Interviewer: The target is a HigA family addiction module antidote protein from Alcaligenaceae, possibly a single domain of it: MWVSHASRQLGVSRVQFSRFINGRAGVTPDLAIRLSKWIPAPTAIMWLQMQADYDLWQAERSGRELQVEPAHGVPA

The starting antibody Fv, numbered sequentially along each chain, is: VH: QVQLQESGAELVRPGASVKLSCKASGYTFFYPAMNWVKQRPGQGLEWIGNIIPVFDVTNYNQKFKDKATLTVDKSSNTAYIQLSSPTSEDSAVYYCTRADGADEYWGQGTTLTVSA VL: DIQLTQSPALMSASPGEKVTMTCSASSSVDDMYWYQQKPRSSPKPWIYLTDKLASGVPARFSGSGSGTSYSLTISSMEAEDAATYYCQQEDSPPYTFGGGTKLELK

A model of the two together, with the target as the first chain:
Amino acid sequence: MWVSHASRQLGVSRVQFSRFINGRAGVTPDLAIRLSKWIPAPTAIMWLQMQADYDLWQAERSGRELQVEPAHGVPA
Amino acid sequence: QVQLQESGAELVRPGASVKLSCKASGYTFFYPAMNWVKQRPGQGLEWIGNIIPVFDVTNYNQKFKDKATLTVDKSSNTAYIQLSSPTSEDSAVYYCTRADGADEYWGQGTTLTVSA
Amino acid sequence: DIQLTQSPALMSASPGEKVTMTCSASSSVDDMYWYQQKPRSSPKPWIYLTDKLASGVPARFSGSGSGTSYSLTISSMEAEDAATYYCQQEDSPPYTFGGGTKLELK
Repeated sequence: MWVSHASRQLGVSRVQFSRFINGRAGVTPDLAIRLSKWIPAPTAIMWLQMQADYDLWQAERSGRELQVEPAHGVPA
Repeated sequence: QVQLQESGAELVRPGASVKLSCKASGYTFFYPAMNWVKQRPGQGLEWIGNIIPVFDVTNYNQKFKDKATLTVDKSSNTAYIQLSSPTSEDSAVYYCTRADGADEYWGQGTTLTVSA
Repeated sequence: DIQLTQSPALMSASPGEKVTMTCSASSSVDDMYWYQQKPRSSPKPWIYLTDKLASGVPARFSGSGSGTSYSLTISSMEAEDAATYYCQQEDSPPYTFGGGTKLELK
């Protein structure tokens, strides 16, 4: 019941909203803007920051080794 | 790693309210729903309900609406299920679960036994 | 409430056999989720969003379906695949589970 009502208010499909609340999809910029207009807080940037922080944390914990040489030698 | 750690096994007498907990550890936060699932011996899985902390929304399976109360303490990343007036029908394993992308986390389960 | 009916309730397969089990919904759902459970263990996420394998699930498993009819397939049975498999829908609360298919090694 609540999912259908909320998704109509947000202007997104029931599927998109259901996947979001159930953790099957993350927050996009479009959804963040919609959420910030729908409820007083979090703001759009807060939604995106929380998603980015979590995604970064997961990437760092994935065990994937990244080969990166620190920047150097750039002309002034 | 994200882990859902549930409270220990409980043995209660009928009518003695009980509150089970599910603590999320690792880098987790309660934006996706936290679900509770019941499994009685010899029976399948029943979805009890969930809580979506960011929206202060709780959804209940109508079957459990008068039995279970779901709450969350955001500061401790702990979800709770309180069972009112337990009977032998409430004896089961209770799981907390949460999905995040390709990963889905399940607690180890809390066995509740309601004595006759 | 959306009812999920799993068929068969019990089945056996020899090593190497192809296994297919089904989950039928009483009304259309967008996706199906599958869990594997062995005795004295919690359910393990197995397939999510109909056809995506959870982490650590062997490639011999696959999921398919749409609408009211979904299936889980094992291309070649292995002894470790003996378990009970449950389907679940997350389309509309209550997020109901099927009754389970118990898969035994023949």

Designer: Every structure and outcome here is computed, and none is confirmed by experiment.

Interviewer: What's the verdict on tryptophan in place of VH Tyr27, in CDR-H1?

Designer: Neutral, with predicted binding about the same. Tyrosine rests against the target's Asp53, Tyr54 and Trp57. The larger ring keeps the aromatic neighbours but loses Asp53, so Tyr27 stays.

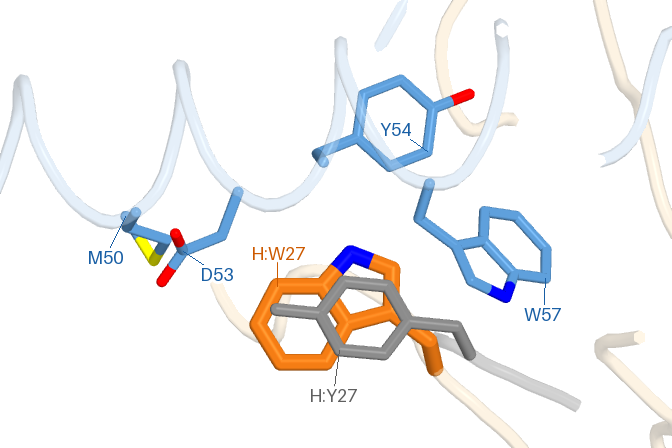
Tryptophan (orange) in place of VH Tyr27 (gray), with target Asp53, Tyr54 and Trp57 (blue). Dashes in these pictures mark polar contacts in a single prediction; a bond that most other predictions lack is treated as absent in the text.

Interviewer: If proline goes in place of VH Phe29, in the same loop, what happens to binding?

Designer: It's predicted to stay put. Either residue touches target Tyr54, so that contact apparently needs no aromatic ring. Phe29 remains.

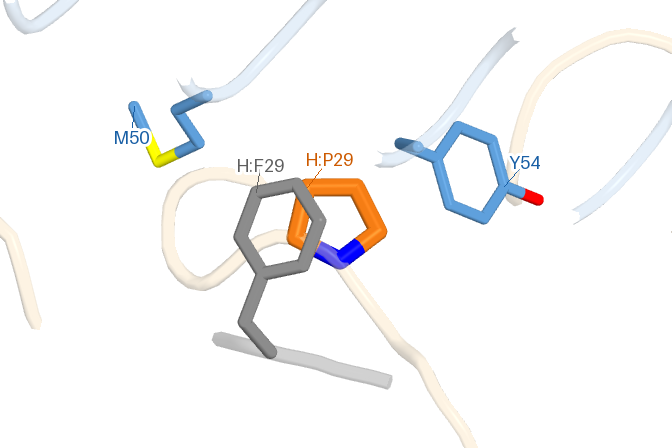
Proline in place of VH Phe29, with target Met50 and Tyr54.

Interviewer: Would glycine in place of VH Ala99, in CDR-H3, make the binder better?

Designer: Probably not; it looks far worse. Alanine sits against target Arg24, whereas the mutant can't be placed reliably on the target. Losing the methyl group may loosen the loop, but there are no dependable contacts to check that against.

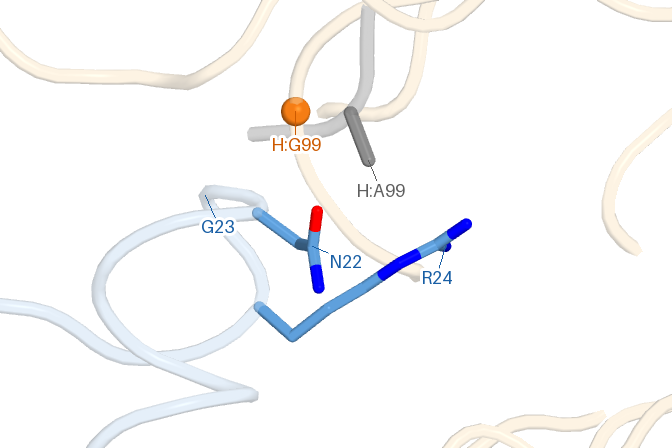
Glycine in place of VH Ala99, with target Asn22, Gly23 and Arg24.

Interviewer: With isoleucine in place of VH Pro32, in CDR-H1, would binding be better or worse than the running best?

Designer: Worse, by prediction. Both residues touch target Gly23, so the contacts don't explain it. A bulky, branched side chain may fit poorly so near the target's backbone.

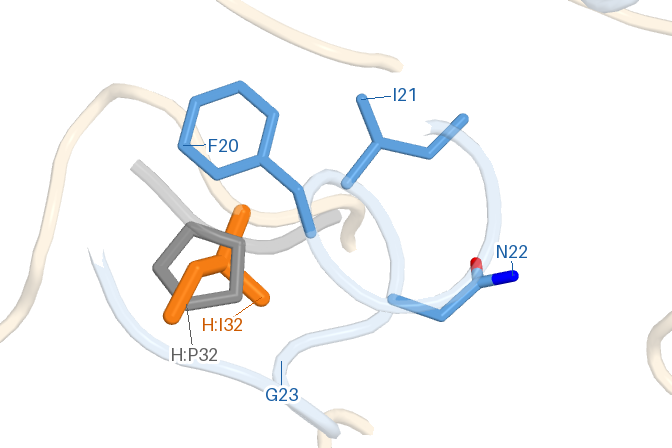
Isoleucine in place of VH Pro32, with target Ile21, Asn22 and Gly23.

Interviewer: Does phenylalanine in place of VL Tyr33, in CDR-L1, compromise binding?

Designer: No, it's predicted to match the running best. Either ring lies against target Arg24, suggesting the hydroxyl is dispensable. Elsewhere, VH Tyr27 gains a hydrogen bond to target Tyr54's backbone. The swap isn't kept.

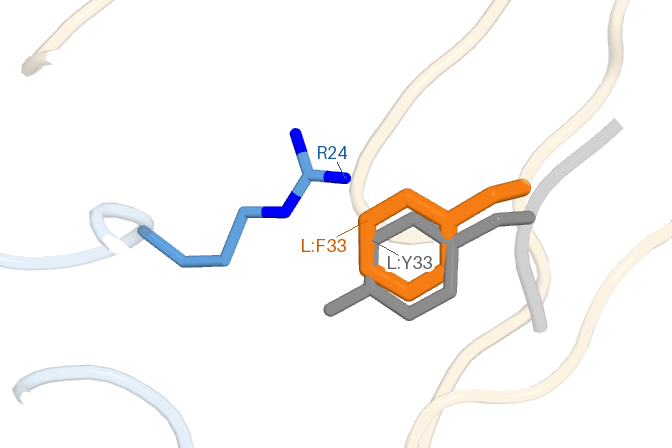
Phenylalanine in place of VL Tyr33, with target Arg24.

Interviewer: Could isoleucine in place of VL Glu90, in CDR-L3, cost the binder some grip?

Designer: No, the modelled grip stays much as before. Isoleucine keeps the backbone hydrogen bond to target Ser18, but trades a salt bridge with target Arg24 for packing against Arg19 and Arg24. That may compensate, along with new contacts from VH Glu104 to target Arg24 and VL Pro93 to target Val3. Glu90 stays.

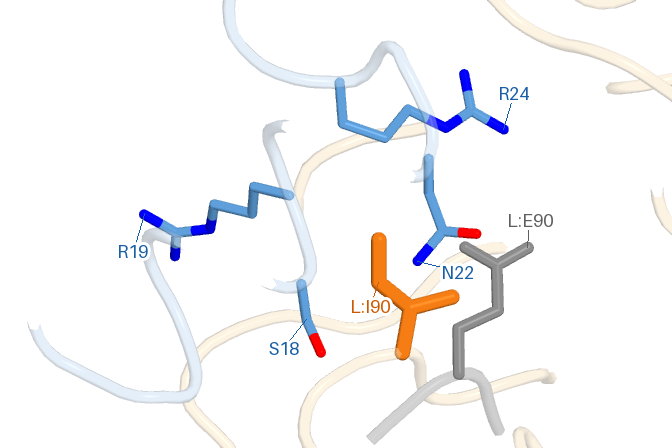
Isoleucine in place of VL Glu90, with target Ser18, Arg19 and Arg24.

Interviewer: What's the verdict on tyrosine in place of neighbouring VL Asp91?

Designer: Neutral again in the prediction. Aspartate only grazes target Arg14 and Ser18. The mutant forms a backbone hydrogen bond to Arg14, which needs no particular side chain and brings no net gain. It's set aside.

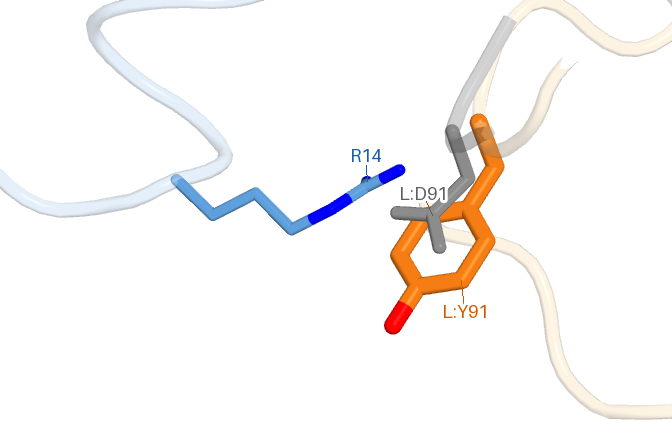
Tyrosine in place of VL Asp91, with target Arg14.

Interviewer: What happens to binding with isoleucine in place of VH Val57, in CDR-H2?

Designer: It's expected to hold steady. Both hydrophobic side chains lean on target Trp2, and the extra carbon finds no new partner. Val57 stays.

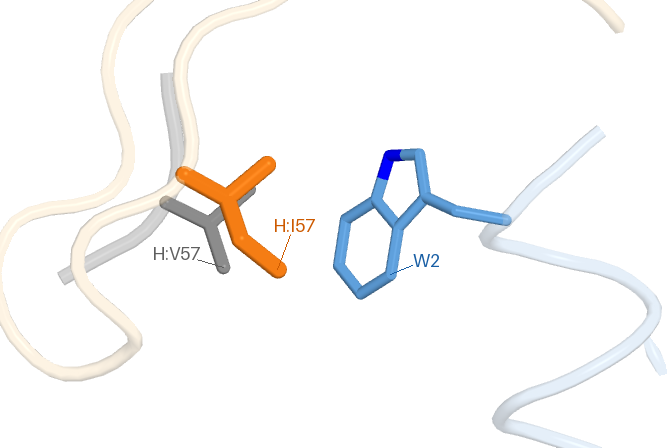
Isoleucine in place of VH Val57, with target Trp2.

Interviewer: Would methionine in place of VL Leu49, in CDR-L2, improve the binder?

Designer: Probably not; it looks unchanged. Both residues nestle against target Arg19, whose hydrocarbon stem plausibly suits either. The starting design is still the running best.

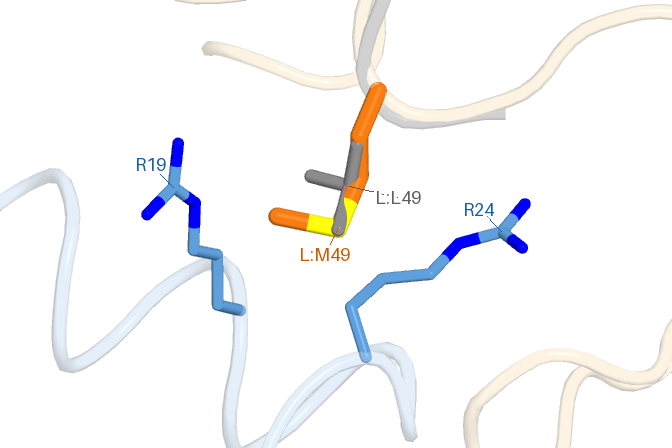
Methionine in place of VL Leu49, with target Arg19 and Arg24.

Interviewer: Would glutamine in place of VH Gly101, in CDR-H3, bind better or worse than the running best?

Designer: Better, the prediction says, and this mutant becomes the running best. Glycine offers just a backbone hydrogen bond to target Gly23. Glutamine keeps it, reaches target Ala25, Gly26 and Tyr54, and hydrogen-bonds to Gln51. A long side chain with a polar tip seems to fill unused space.

The surroundings shift too. VH Phe30 meets target Pro42, VH Ala99 meets target Gly23, and VH Ala102 forms a backbone hydrogen bond to target Tyr54. VH Val2 and Asp100 lose their packing against target Trp57 and Tyr54 respectively, and VH Asp103 loses its bond to target Gln58.

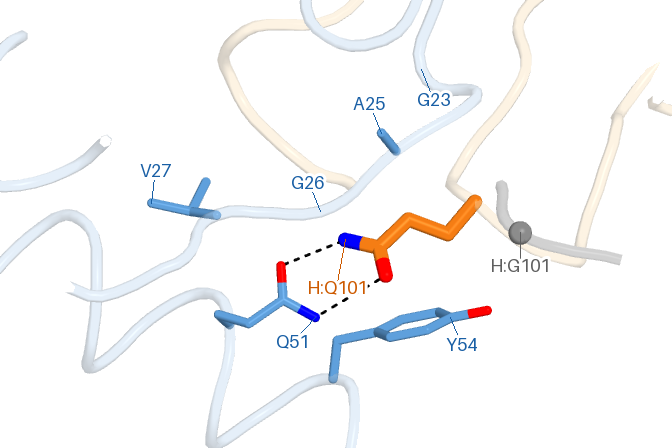
Glutamine in place of VH Gly101, with target Gly23, Ala25, Gly26, Gln51 and Tyr54.

Interviewer: Does tyrosine in place of VH Phe29 compromise binding relative to that running best?

Designer: No, predicted binding is comparable. Phenylalanine now touches target Met50 and Tyr54, while tyrosine keeps only Met50. Other contacts reshuffle, with VH Val54 replacing VH Phe30 against target Pro42. As with proline, the position seems tolerant, and Phe29 stays.

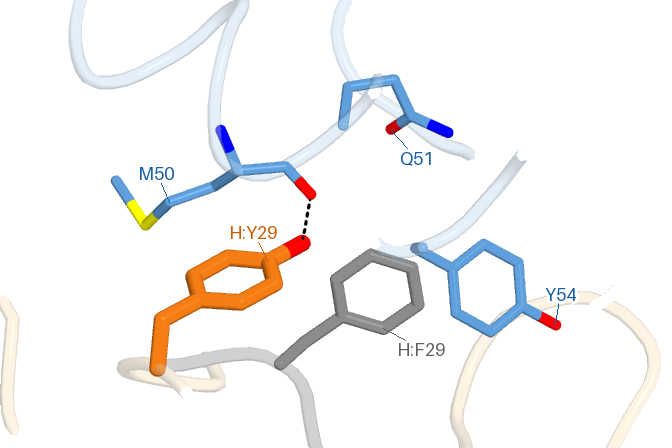
Tyrosine in place of VH Phe29, with the old binder laid onto the new pose and target Met50, Gln51 and Tyr54 shown.

Interviewer: Could proline in place of VH Ala99 weaken the grip?

Designer: Yes, the modelled grip loosens. Proline keeps target Arg24 but loses Gly23. VH Pro32 also leaves target Gly23, and VH Tyr31 loses its hydrogen bond to target Ala25's backbone. Given the glycine result, I infer that this spot needs both alanine's small side chain and its ordinary backbone geometry.

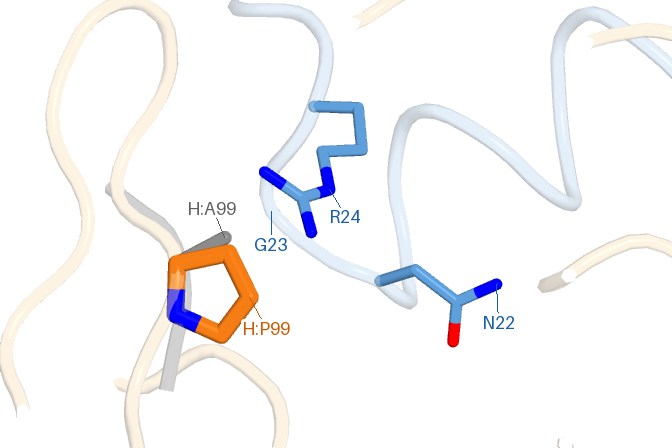
Proline in place of VH Ala99, with target Asn22, Gly23 and Arg24.

Interviewer: What's the verdict on valine in place of Ile52, leucine in place of Ala99 and glycine in place of Ala102, together in VH?

Designer: Unfavourable, with far weaker predicted binding. In CDR-H2, the shorter valine keeps target Ile21 but loses Trp2. In CDR-H3, leucine retains target Gly23 and Arg24, while glycine loses the backbone bond to target Tyr54 and only brushes Gly23. VH Asp103 also loses its hydrogen bond to target Tyr54 and salt bridge with Arg61. New contacts with target Gln51 and Trp47 apparently don't compensate. No single swap can be blamed, and none is kept.

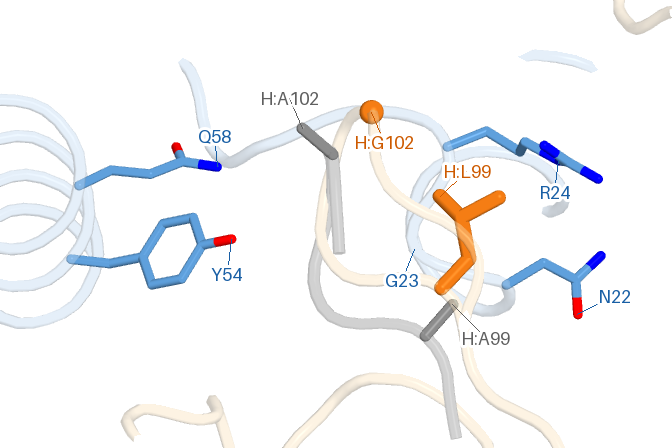
Leucine in place of VH Ala99 and glycine in place of VH Ala102, with target Gly23, Arg24 and Tyr54.

Interviewer: What happens with asparagine in place of VH Asp103, tyrosine in place of VL Ser92 and histidine in place of VL Tyr95?

Designer: Predicted binding increases, making this the running best. In CDR-H3, neutral asparagine keeps the hydrogen bond to target Tyr54 and trades the Arg61 salt bridge for a hydrogen bond to Gln58. In CDR-L3, Ser92 has no lasting contact, whereas tyrosine lies against target Arg14, a pairing that suits aromatic rings. Histidine gives up Tyr95's hydrogen bond and most of its contact with target Asn22.

Elsewhere, VL Glu90 gains a backbone bond to target Asn22, VH Val2 and Asp100 recover their packing, and VL Asp91 loses a salt bridge with target Arg14. The credit belongs to the combination.

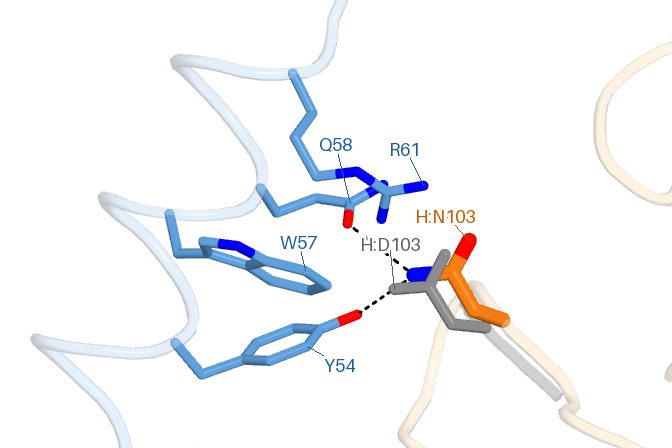
Asparagine in place of VH Asp103, with target Tyr54, Gln58 and Arg61.

Interviewer: Would isoleucine in place of Thr28, glycine in place of Pro32 and glutamine in place of Asp100, all in VH, make the binder better?

Designer: Probably not; it looks about the same. In CDR-H1, neither residue at position 28 holds onto the target, and glycine loses target Gly23, only skimming Ile21. In CDR-H3, glutamine keeps the backbone bond to target Tyr54 but not the packing. These swaps may mask one another, though the result fits position 32 tolerating a small residue better than a bulky one. None is carried forward.

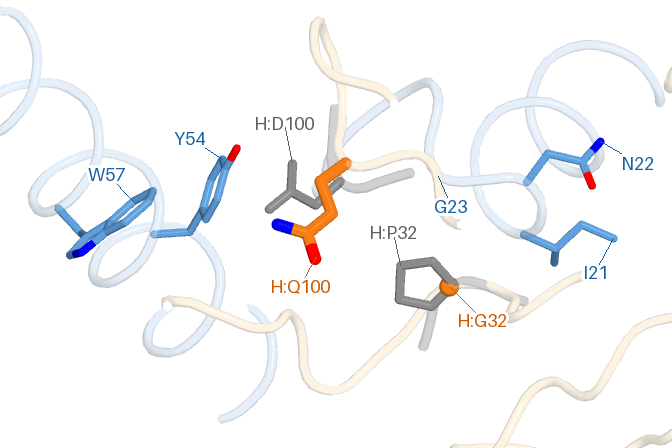
Glutamine in place of VH Asp100 and glycine in place of VH Pro32, with target Ile21, Gly23 and Tyr54.

Interviewer: Which design is best overall?

Designer: The one with VH Gln101 and Asn103 plus VL Tyr92 and His95. It's predicted to bind far better than the start, with moderate confidence in the modelled interface.

Its sequence is: VH: QVQLQESGAELVRPGASVKLSCKASGYTFFYPAMNWVKQRPGQGLEWIGNIIPVFDVTNYNQKFKDKATLTVDKSSNTAYIQLSSPTSEDSAVYYCTRADQANEYWGQGTTLTVSA VL: DIQLTQSPALMSASPGEKVTMTCSASSSVDDMYWYQQKPRSSPKPWIYLTDKLASGVPARFSGSGSGTSYSLTISSMEAEDAATYYCQQEDYPPHTFGGGTKLELK

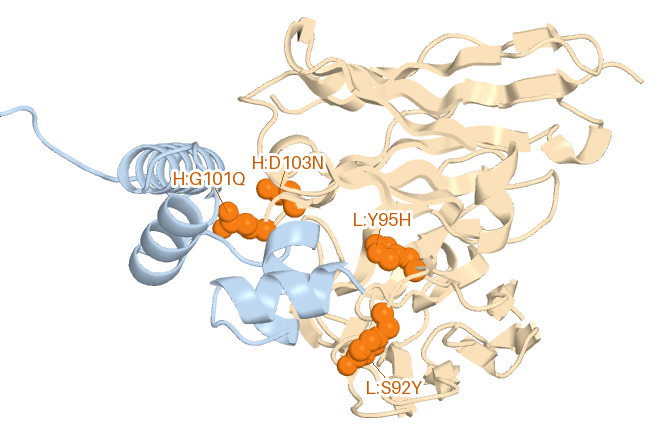
The final complex, with the target pale blue, the binder pale orange and the side chains that differ from the start as orange spheres.

Interviewer: So what does this target want from a binder?

Designer: The predictions favour a close fit to the target loop from Gly23 to Gly26, with small alanine at VH 99, proline at VH 32, and glutamine at VH 101 reaching on to target Gln51. Glutamine is the only swap that helps on its own. Polar asparagine at VH 103, aromatic tyrosine at VL 92 and histidine at VL 95 are favoured as a set.

In the model, hydrophobic VH Phe30, Tyr31, Ile52 and Phe55 cover the target's nonpolar patch around Trp2, Phe20, Ile21 and Trp47. Acidic VH Glu104 and VL Glu90 pair with target Arg24, and VL Asp31 with Arg19, though Glu90's charge appears replaceable. Most of those residues aren't varied, so their importance is inferred.

Conservative swaps at VH 27, 29 and 57 or VL 33 and 49 offer little. The predictions argue against glycine or proline at VH 99, isoleucine at VH 32, and combining VH Val52, Leu99 and Gly102.